A tryptophan near the C-terminus, flanked by leucines and just beyond a proline, stands out in this site on the FAD assembly factor SdhE from Celeribacter. The binder is a nanobody, and numbering runs sequentially along each chain rather than following an antibody scheme. All structures and binding changes are computed predictions, with no measurement to confirm them.

Target: MTETHEHRLKRIKIRAWRRGIKEMDLLIGGYADAHLAAMTVEELDAFEHMMDENDQDLLSWVTHQEPTPAHFKVMLDKVVAFADPKLWLK

Starting nanobody: EVQLVESGGGVVQPGGSLRLSCAASGFLSHYLFLSWVRQAPGKGPEWVSWILTVNDKTFYADSVKGRFTISRDNSKNTLYLQMNSLRPEDTALYYCATDPLLESFRRSSSQGTLVTVSS

Structure prediction before any mutation:
Amino acid sequence: MTETHEHRLKRIKIRAWRRGIKEMDLLIGGYADAHLAAMTVEELDAFEHMMDENDQDLLSWVTHQEPTPAHFKVMLDKVVAFADPKLWLK
Amino acid sequence: EVQLVESGGGVVQPGGSLRLSCAASGFLSHYLFLSWVRQAPGKGPEWVSWILTVNDKTFYADSVKGRFTISRDNSKNTLYLQMNSLRPEDTALYYCATDPLLESFRRSSSQGTLVTVSS
Repeated sequence: MTETHEHRLKRIKIRAWRRGIKEMDLLIGGYADAHLAAMTVEELDAFEHMMDENDQDLLSWVTHQEPTPAHFKVMLDKVVAFADPKLWLK
Repeated sequence: EVQLVESGGGVVQPGGSLRLSCAASGFLSHYLFLSWVRQAPGKGPEWVSWILTVNDKTFYADSVKGRFTISRDNSKNTLYLQMNSLRPEDTALYYCATDPLLESFRRSSSQGTLVTVSS
């Protein structure tokens, strides 16, 4: 079954905000809210692939407690660079 | 469960400066966000500034932007808040925090450091 683009974006947005730790909710959900509509299919694939990872692993990579796997580094660096805590205060 | 200890508060005149420090029992670099929160007498807590530990990107409440600077020294495991051009409305008890959300700030065991700005 082929998922529509609109359905895919809604599904990804829900997953981005339903993480296991609040740091990842804020980081990944905030990025999705701002960028999801403008992503290419390739970017959407990379973003979903990143979101399949365990939140503790994601946290350990972005805080440099563990090396970031090479195939996630480009997407994670973009997500971290966008972080804006002001978006979460309201 | 990191233990945080604030210092550097005091009494200053309007227009003055203070530098607050936050010492920690564990590595501050292991937290994604570090922040300063303040609470004026009789008021709820107010977020002041955040720093993202991975790239040192900084964020400020509009009320302090341009006057306060958050920073950290990873080699000393210390978070700082440089406060310039202080105003009477900056009078508050100041806390550092590792939790990114204001509503959970009060679970910290720290006592804060008092800043009083008065003529």

## Round 1

Q: What does Phe33→Leu + Leu52→Ile do to the starting nanobody?

A: Predicted binding is about the same, so the start remains the running best. Leu33 keeps the phenylalanine's contacts with target Pro85 and Trp88. Ile52 rests against target Ala83, which the leucine only grazes.

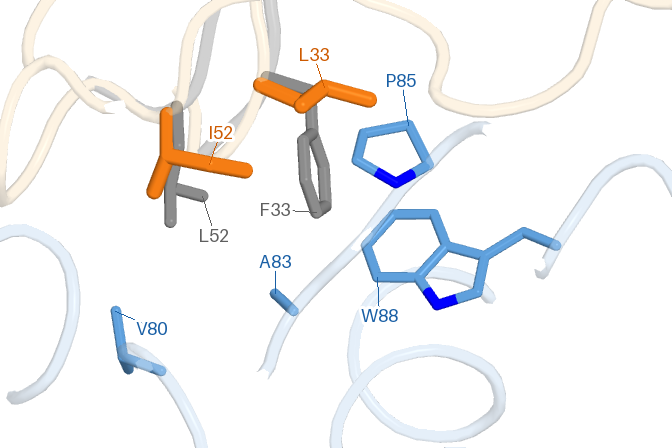
Phe33→Leu + Leu52→Ile near target Ala83, Pro85 and Trp88, with old side chains gray, new ones orange and target residues blue. The close-ups each come from a single predicted structure, whose polar contacts are dashed; the text counts only contacts that most of the models share.

## Round 2

Q: How does Val54→Ile + Pro100→Gln fare?

A: The variant is predicted to bind much more weakly and is dropped. In the running best, Val54 touches target His64 and Val80, and Pro100 lies against target Leu26. The variant cannot be placed reliably, so neither its contacts nor the mutation responsible can be identified.

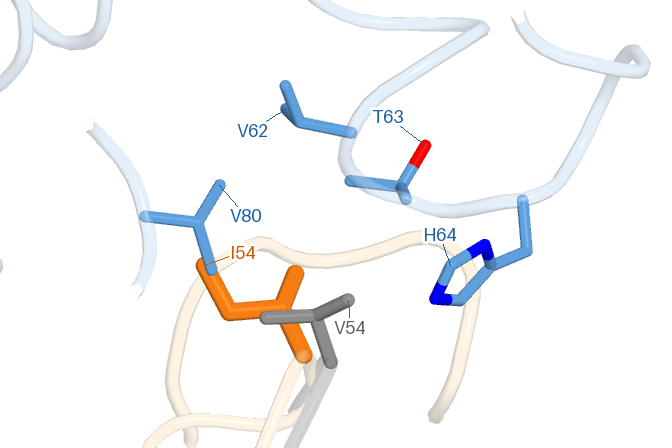
Val54→Ile beside target Val62, Thr63, His64 and Val80.

## Round 3

Q: What follows from Arg106→Pro?

A: Modelled binding hardly moves, and Arg106 stays. Neither side chain makes a lasting contact with the target, which probably explains why so drastic a chemical change is tolerated.

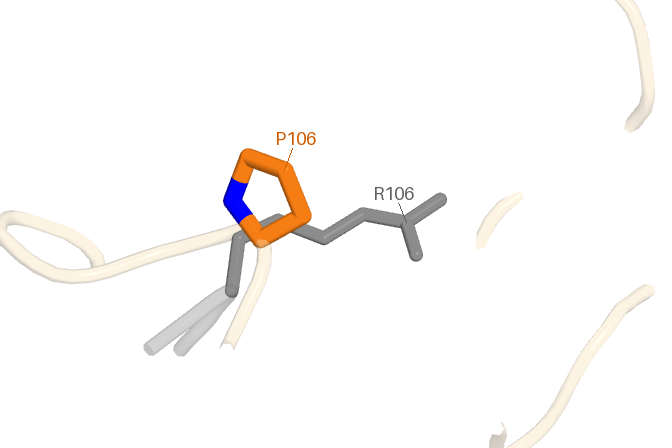
Arg106→Pro, with no target residue close enough to draw.

## Round 4

Q: What happens with Phe59→Tyr + Leu101→Trp?

A: This design is predicted to bind more tightly and becomes the running best. Tyr59 keeps target Pro85 but trades Ala83 and Asp84 for Lys86 and Leu89. The larger Trp101 reaches target Leu26 as well as Lys22. The nanobody also shifts, so target Lys86 loses both a salt bridge to binder Asp62 and the nearby like charge of binder Lys65. Neither mutation can take the credit from this round alone.

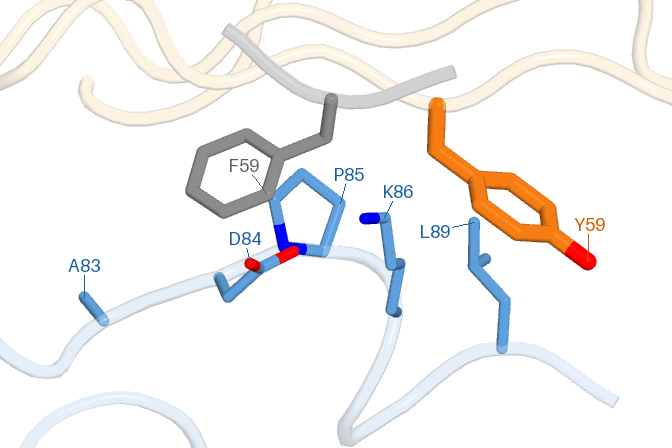
Phe59→Tyr among target Ala83, Asp84, Pro85, Lys86 and Leu89.

## Round 5

Q: How does His30→Leu + Trp101→Met compare with the running best?

A: It is expected to bind more weakly, and neither mutation is kept. Leu30 still touches target Gln65 but offers its amide no polar side chain. Met101 holds target Lys22 and loses Leu26. Either mutation could be the cause.

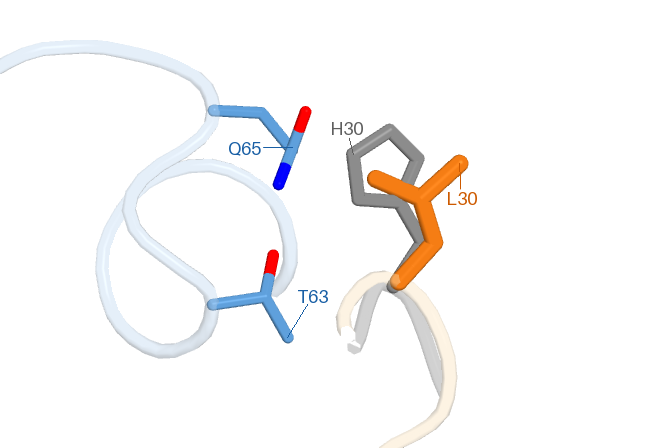
His30→Leu near target Thr63 and Gln65.

## Round 6

Q: What is the effect of Trp101→Tyr?

A: Predicted affinity is level, so Trp101 remains. The smaller ring keeps target Lys22 and gives up Leu26, while binder Pro100 picks up target Glu23. Reaching Leu26 from this position seems dispensable.

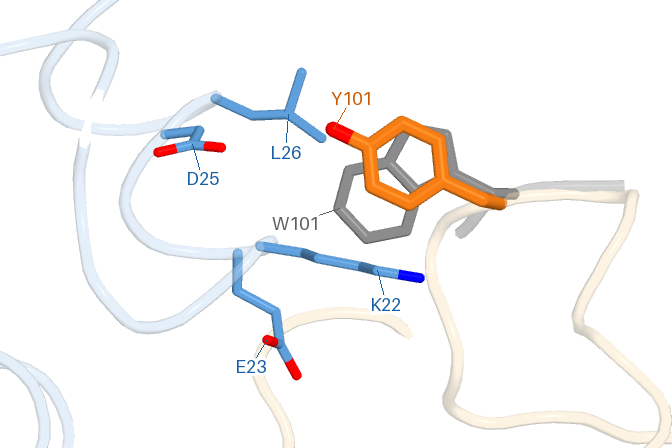
Trp101→Tyr beside target Lys22, Glu23 and Leu26.

## Round 7

Q: What does Phe33→Trp do?

A: The nanobody is predicted to bind more weakly, and Phe33 is retained. Both rings touch target Glu23, Leu26 and Trp88, so the contacts do not explain the loss. Since leucine is tolerated in round 1, extra bulk may be the problem.

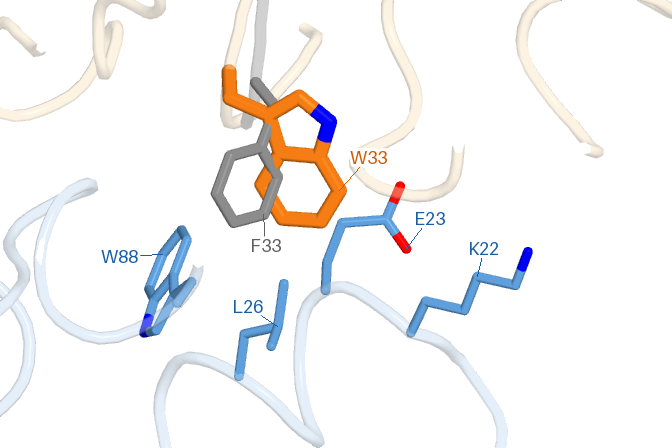
Phe33→Trp among target Glu23, Leu26 and Trp88.

## Round 8

Q: How does Asn55→Ile turn out?

A: Weaker binding is predicted, so it is set aside. Asn55 hydrogen-bonds to the target backbone at Val80 and Ala83, whereas the nonpolar isoleucine can only lean on Val80. The pose also shifts, taking binder Phe33 off target Glu23 and Trp88.

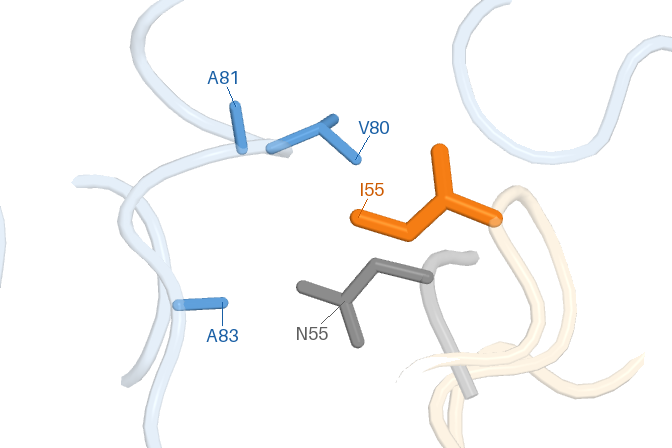
Asn55→Ile near target Val80, Ala81 and Ala83.

## Round 9

Q: And Lys57→Leu?

A: It too is predicted to bind more weakly and is discarded. Leucine preserves contact with target Asp84 but cannot make the lysine's hydrogen bonds to the backbone of Ala81 and Ala83. Binder Asn55 also loses its bond to target Val80. This stretch of backbone appears to favor hydrogen-bond donors.

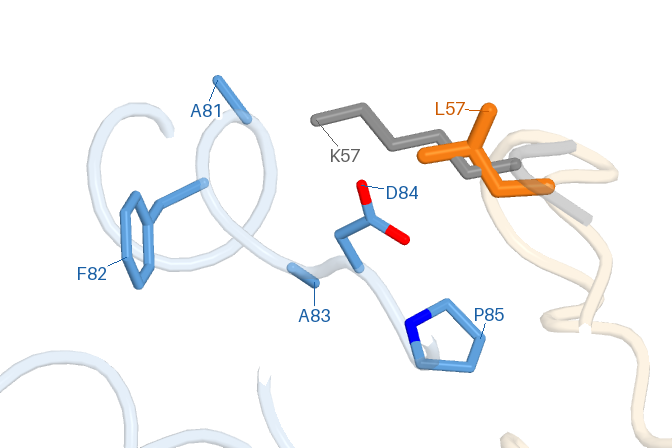
Lys57→Leu alongside target Ala81, Ala83 and Asp84.

## Round 10

Q: What comes of Thr58→Ile?

A: Computed binding is essentially unchanged, and Thr58 stays. Both side chains merely brush target Pro85 and Lys86, so added hydrophobicity probably has little to act on.

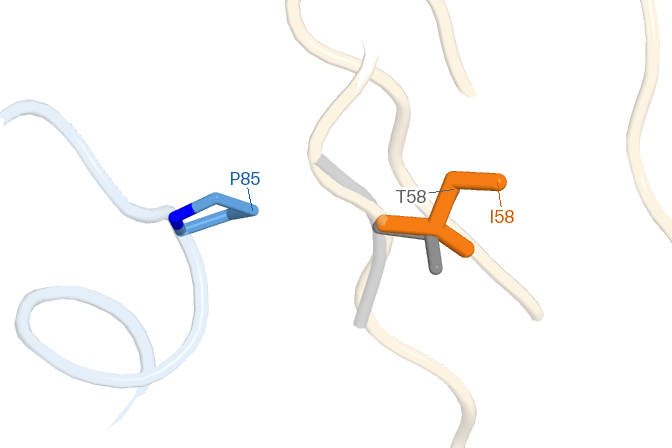
Thr58→Ile near target Pro85.

## Round 11

Q: How does Leu32→Tyr + Pro100→Leu fare?

A: The pair is predicted to bind far more weakly and is rejected. Beforehand, Leu32 sits against target Glu23 and Leu27, and Pro100 against target Leu26. Afterward, no trustworthy pose emerges. As in round 2, removing proline may loosen the binder's loop, but crowding by the tyrosine is also possible.

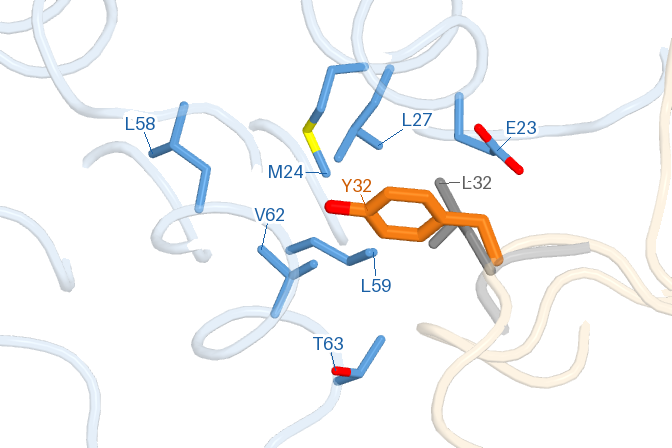
Leu32→Tyr, overlaid on the earlier design's pose, among target Glu23, Leu27, Leu59 and Val62.

## Round 12

Q: What happens with Leu52→Phe + Lys57→Arg?

A: Much weaker binding is expected, leaving the running best in place. Phe52 keeps target Ala83 and Pro85 but loses Asp84 and Trp88. Arg57 bonds to the target backbone at Ala83 but not Ala81, and binder Asn55 loses its backbone bonds. The larger side chains may disrupt this network, though their effects cannot be separated.

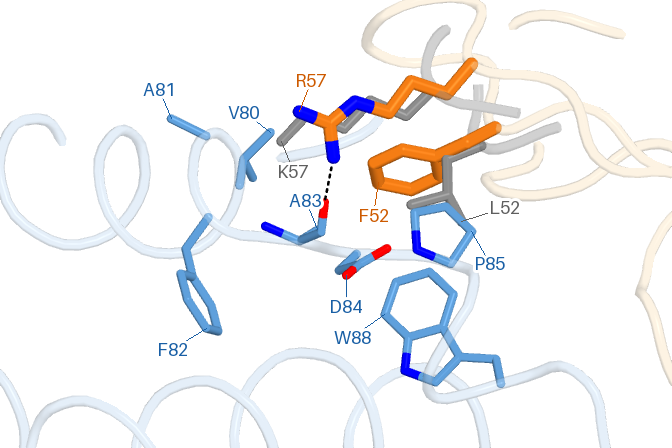
Leu52→Phe + Lys57→Arg beside target Ala81, Ala83, Asp84, Pro85 and Trp88.

## Round 13

Q: What does Lys57→Tyr do?

A: This variant is predicted to bind much more weakly, so Lys57 remains. An aromatic ring may fit poorly where the flexible lysine reaches the backbone of target Ala81 and Ala83, but the new pose is too uncertain to tell.

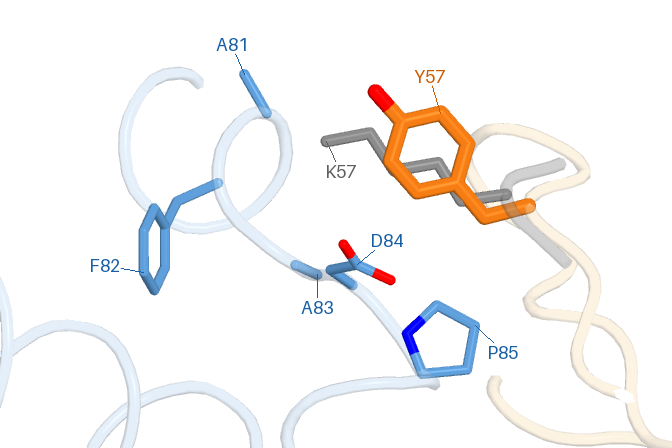
Lys57→Tyr alongside target Ala81, Ala83 and Asp84.

## Round 14

Q: What follows from Asn55→Ser?

A: Predicted binding weakens, and Asn55 is kept. Serine loses the backbone hydrogen bonds to target Val80 and Ala83 and finds no stable replacement. Together with round 8, this suggests the position needs reach as well as polarity.

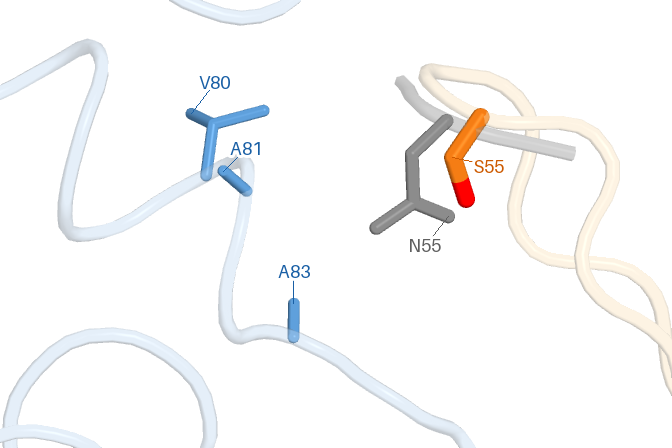
Asn55→Ser near target Val80, Ala81 and Ala83.

## Round 15

Q: How does Leu32→Ile turn out?

A: It is predicted to bind more tightly and is carried forward. Ile32 keeps target Glu23 and exchanges Leu27 for Leu59, Val62 and Trp88, while binder Phe33 lets go of target Glu23 and Leu26. Branching closer to the backbone seems to fit the same volume better into this largely hydrophobic patch.

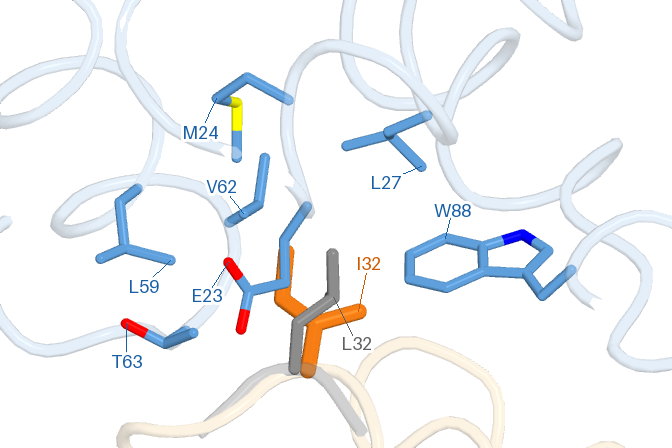
Leu32→Ile among target Glu23, Leu27, Leu59, Val62 and Trp88.

## Round 16

Q: What is the effect of Trp101→Gln?

A: Tighter binding is predicted, and Gln101 joins the running best. The tryptophan by now touches only target Lys22, and glutamine has no consistent partner, so the contacts do not account for the gain. A polar side chain may simply suit an exposed position.

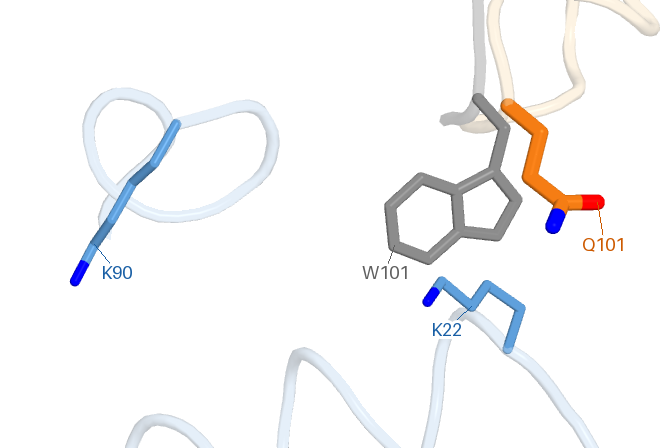
Trp101→Gln near target Lys22 and Lys90.

## Round 17

Q: What comes of Tyr59→Phe?

A: The design is predicted to bind far more weakly, so Tyr59 stays. Without its hydroxyl, the ring keeps target Pro85 but moves from Lys86 back to Asp84. This isolates one mutation from round 4 and suggests that the hydroxyl helps position the ring, although no hydrogen bond from it is seen here.

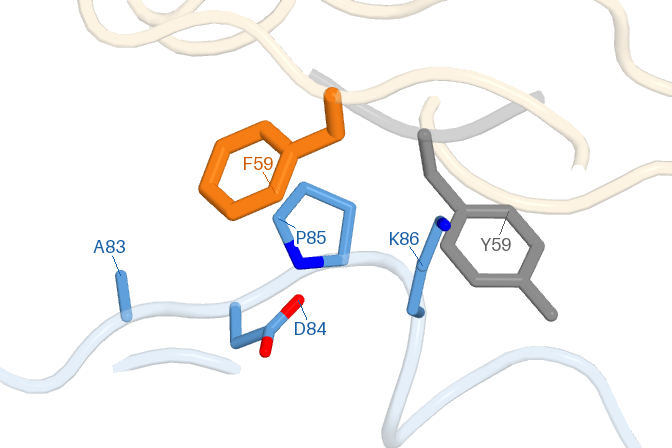
Tyr59→Phe beside target Asp84, Pro85 and Lys86.

## Round 18

Q: What does Trp50→Tyr do?

A: Expected binding is similar, and Trp50 is retained. Both residues hydrogen-bond to the backbone of target Pro85 and lie against Pro85 and Leu89. Tyr50 adds target Trp88, but binder Tyr59 leaves target Pro85 and Lys86 for Leu89, perhaps offsetting that contact.

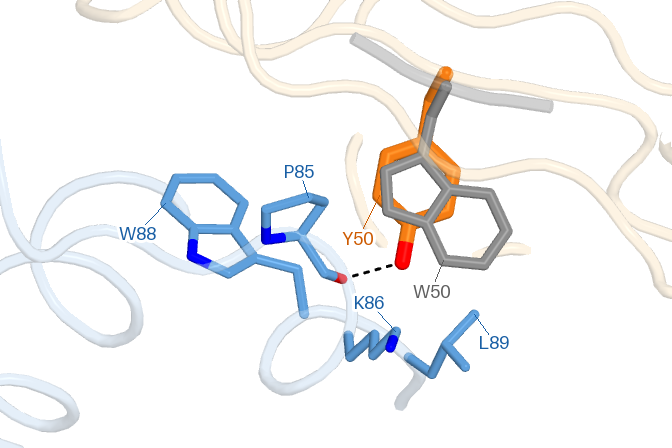
Trp50→Tyr among target Pro85, Lys86, Trp88 and Leu89.

## The resulting design

The overall best carries Leu32→Ile + Phe59→Tyr + Leu101→Gln. It is predicted to bind far more tightly than the start, with a confidently modelled interface.

Final nanobody: EVQLVESGGGVVQPGGSLRLSCAASGFLSHYIFLSWVRQAPGKGPEWVSWILTVNDKTYYADSVKGRFTISRDNSKNTLYLQMNSLRPEDTALYYCATDPQLESFRRSSSQGTLVTVSS

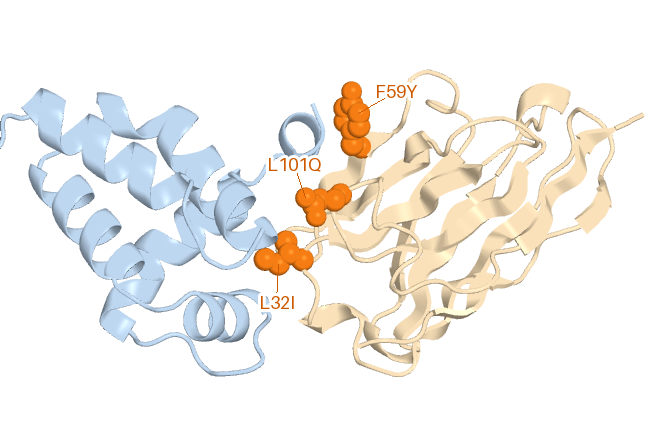
The final complex, with the target pale blue, the binder pale orange and side chains that differ from the start as orange spheres.

## What this target wants

The predictions favor well-fitted hydrophobic side chains around target Pro85, Trp88 and Leu89, supplied by binder Phe33, Trp47, Leu52 and either tryptophan or tyrosine at 50. They prefer isoleucine at binder position 32, facing target Leu59 and Trp88, and tyrosine at 59, facing target Pro85 and Lys86. The target backbone from Val80 to Ala83 calls for hydrogen-bond donors with enough reach, here binder Asn55 and Lys57. Binder position 101 does well with a polar glutamine.

The predictions argue against tryptophan at binder position 33, a short or nonpolar residue at 55, leucine or tyrosine at 57, and losing the hydroxyl at 59. Binder Pro100, against target Lys22 and Leu26, is safest kept, although it is only ever replaced alongside another mutation.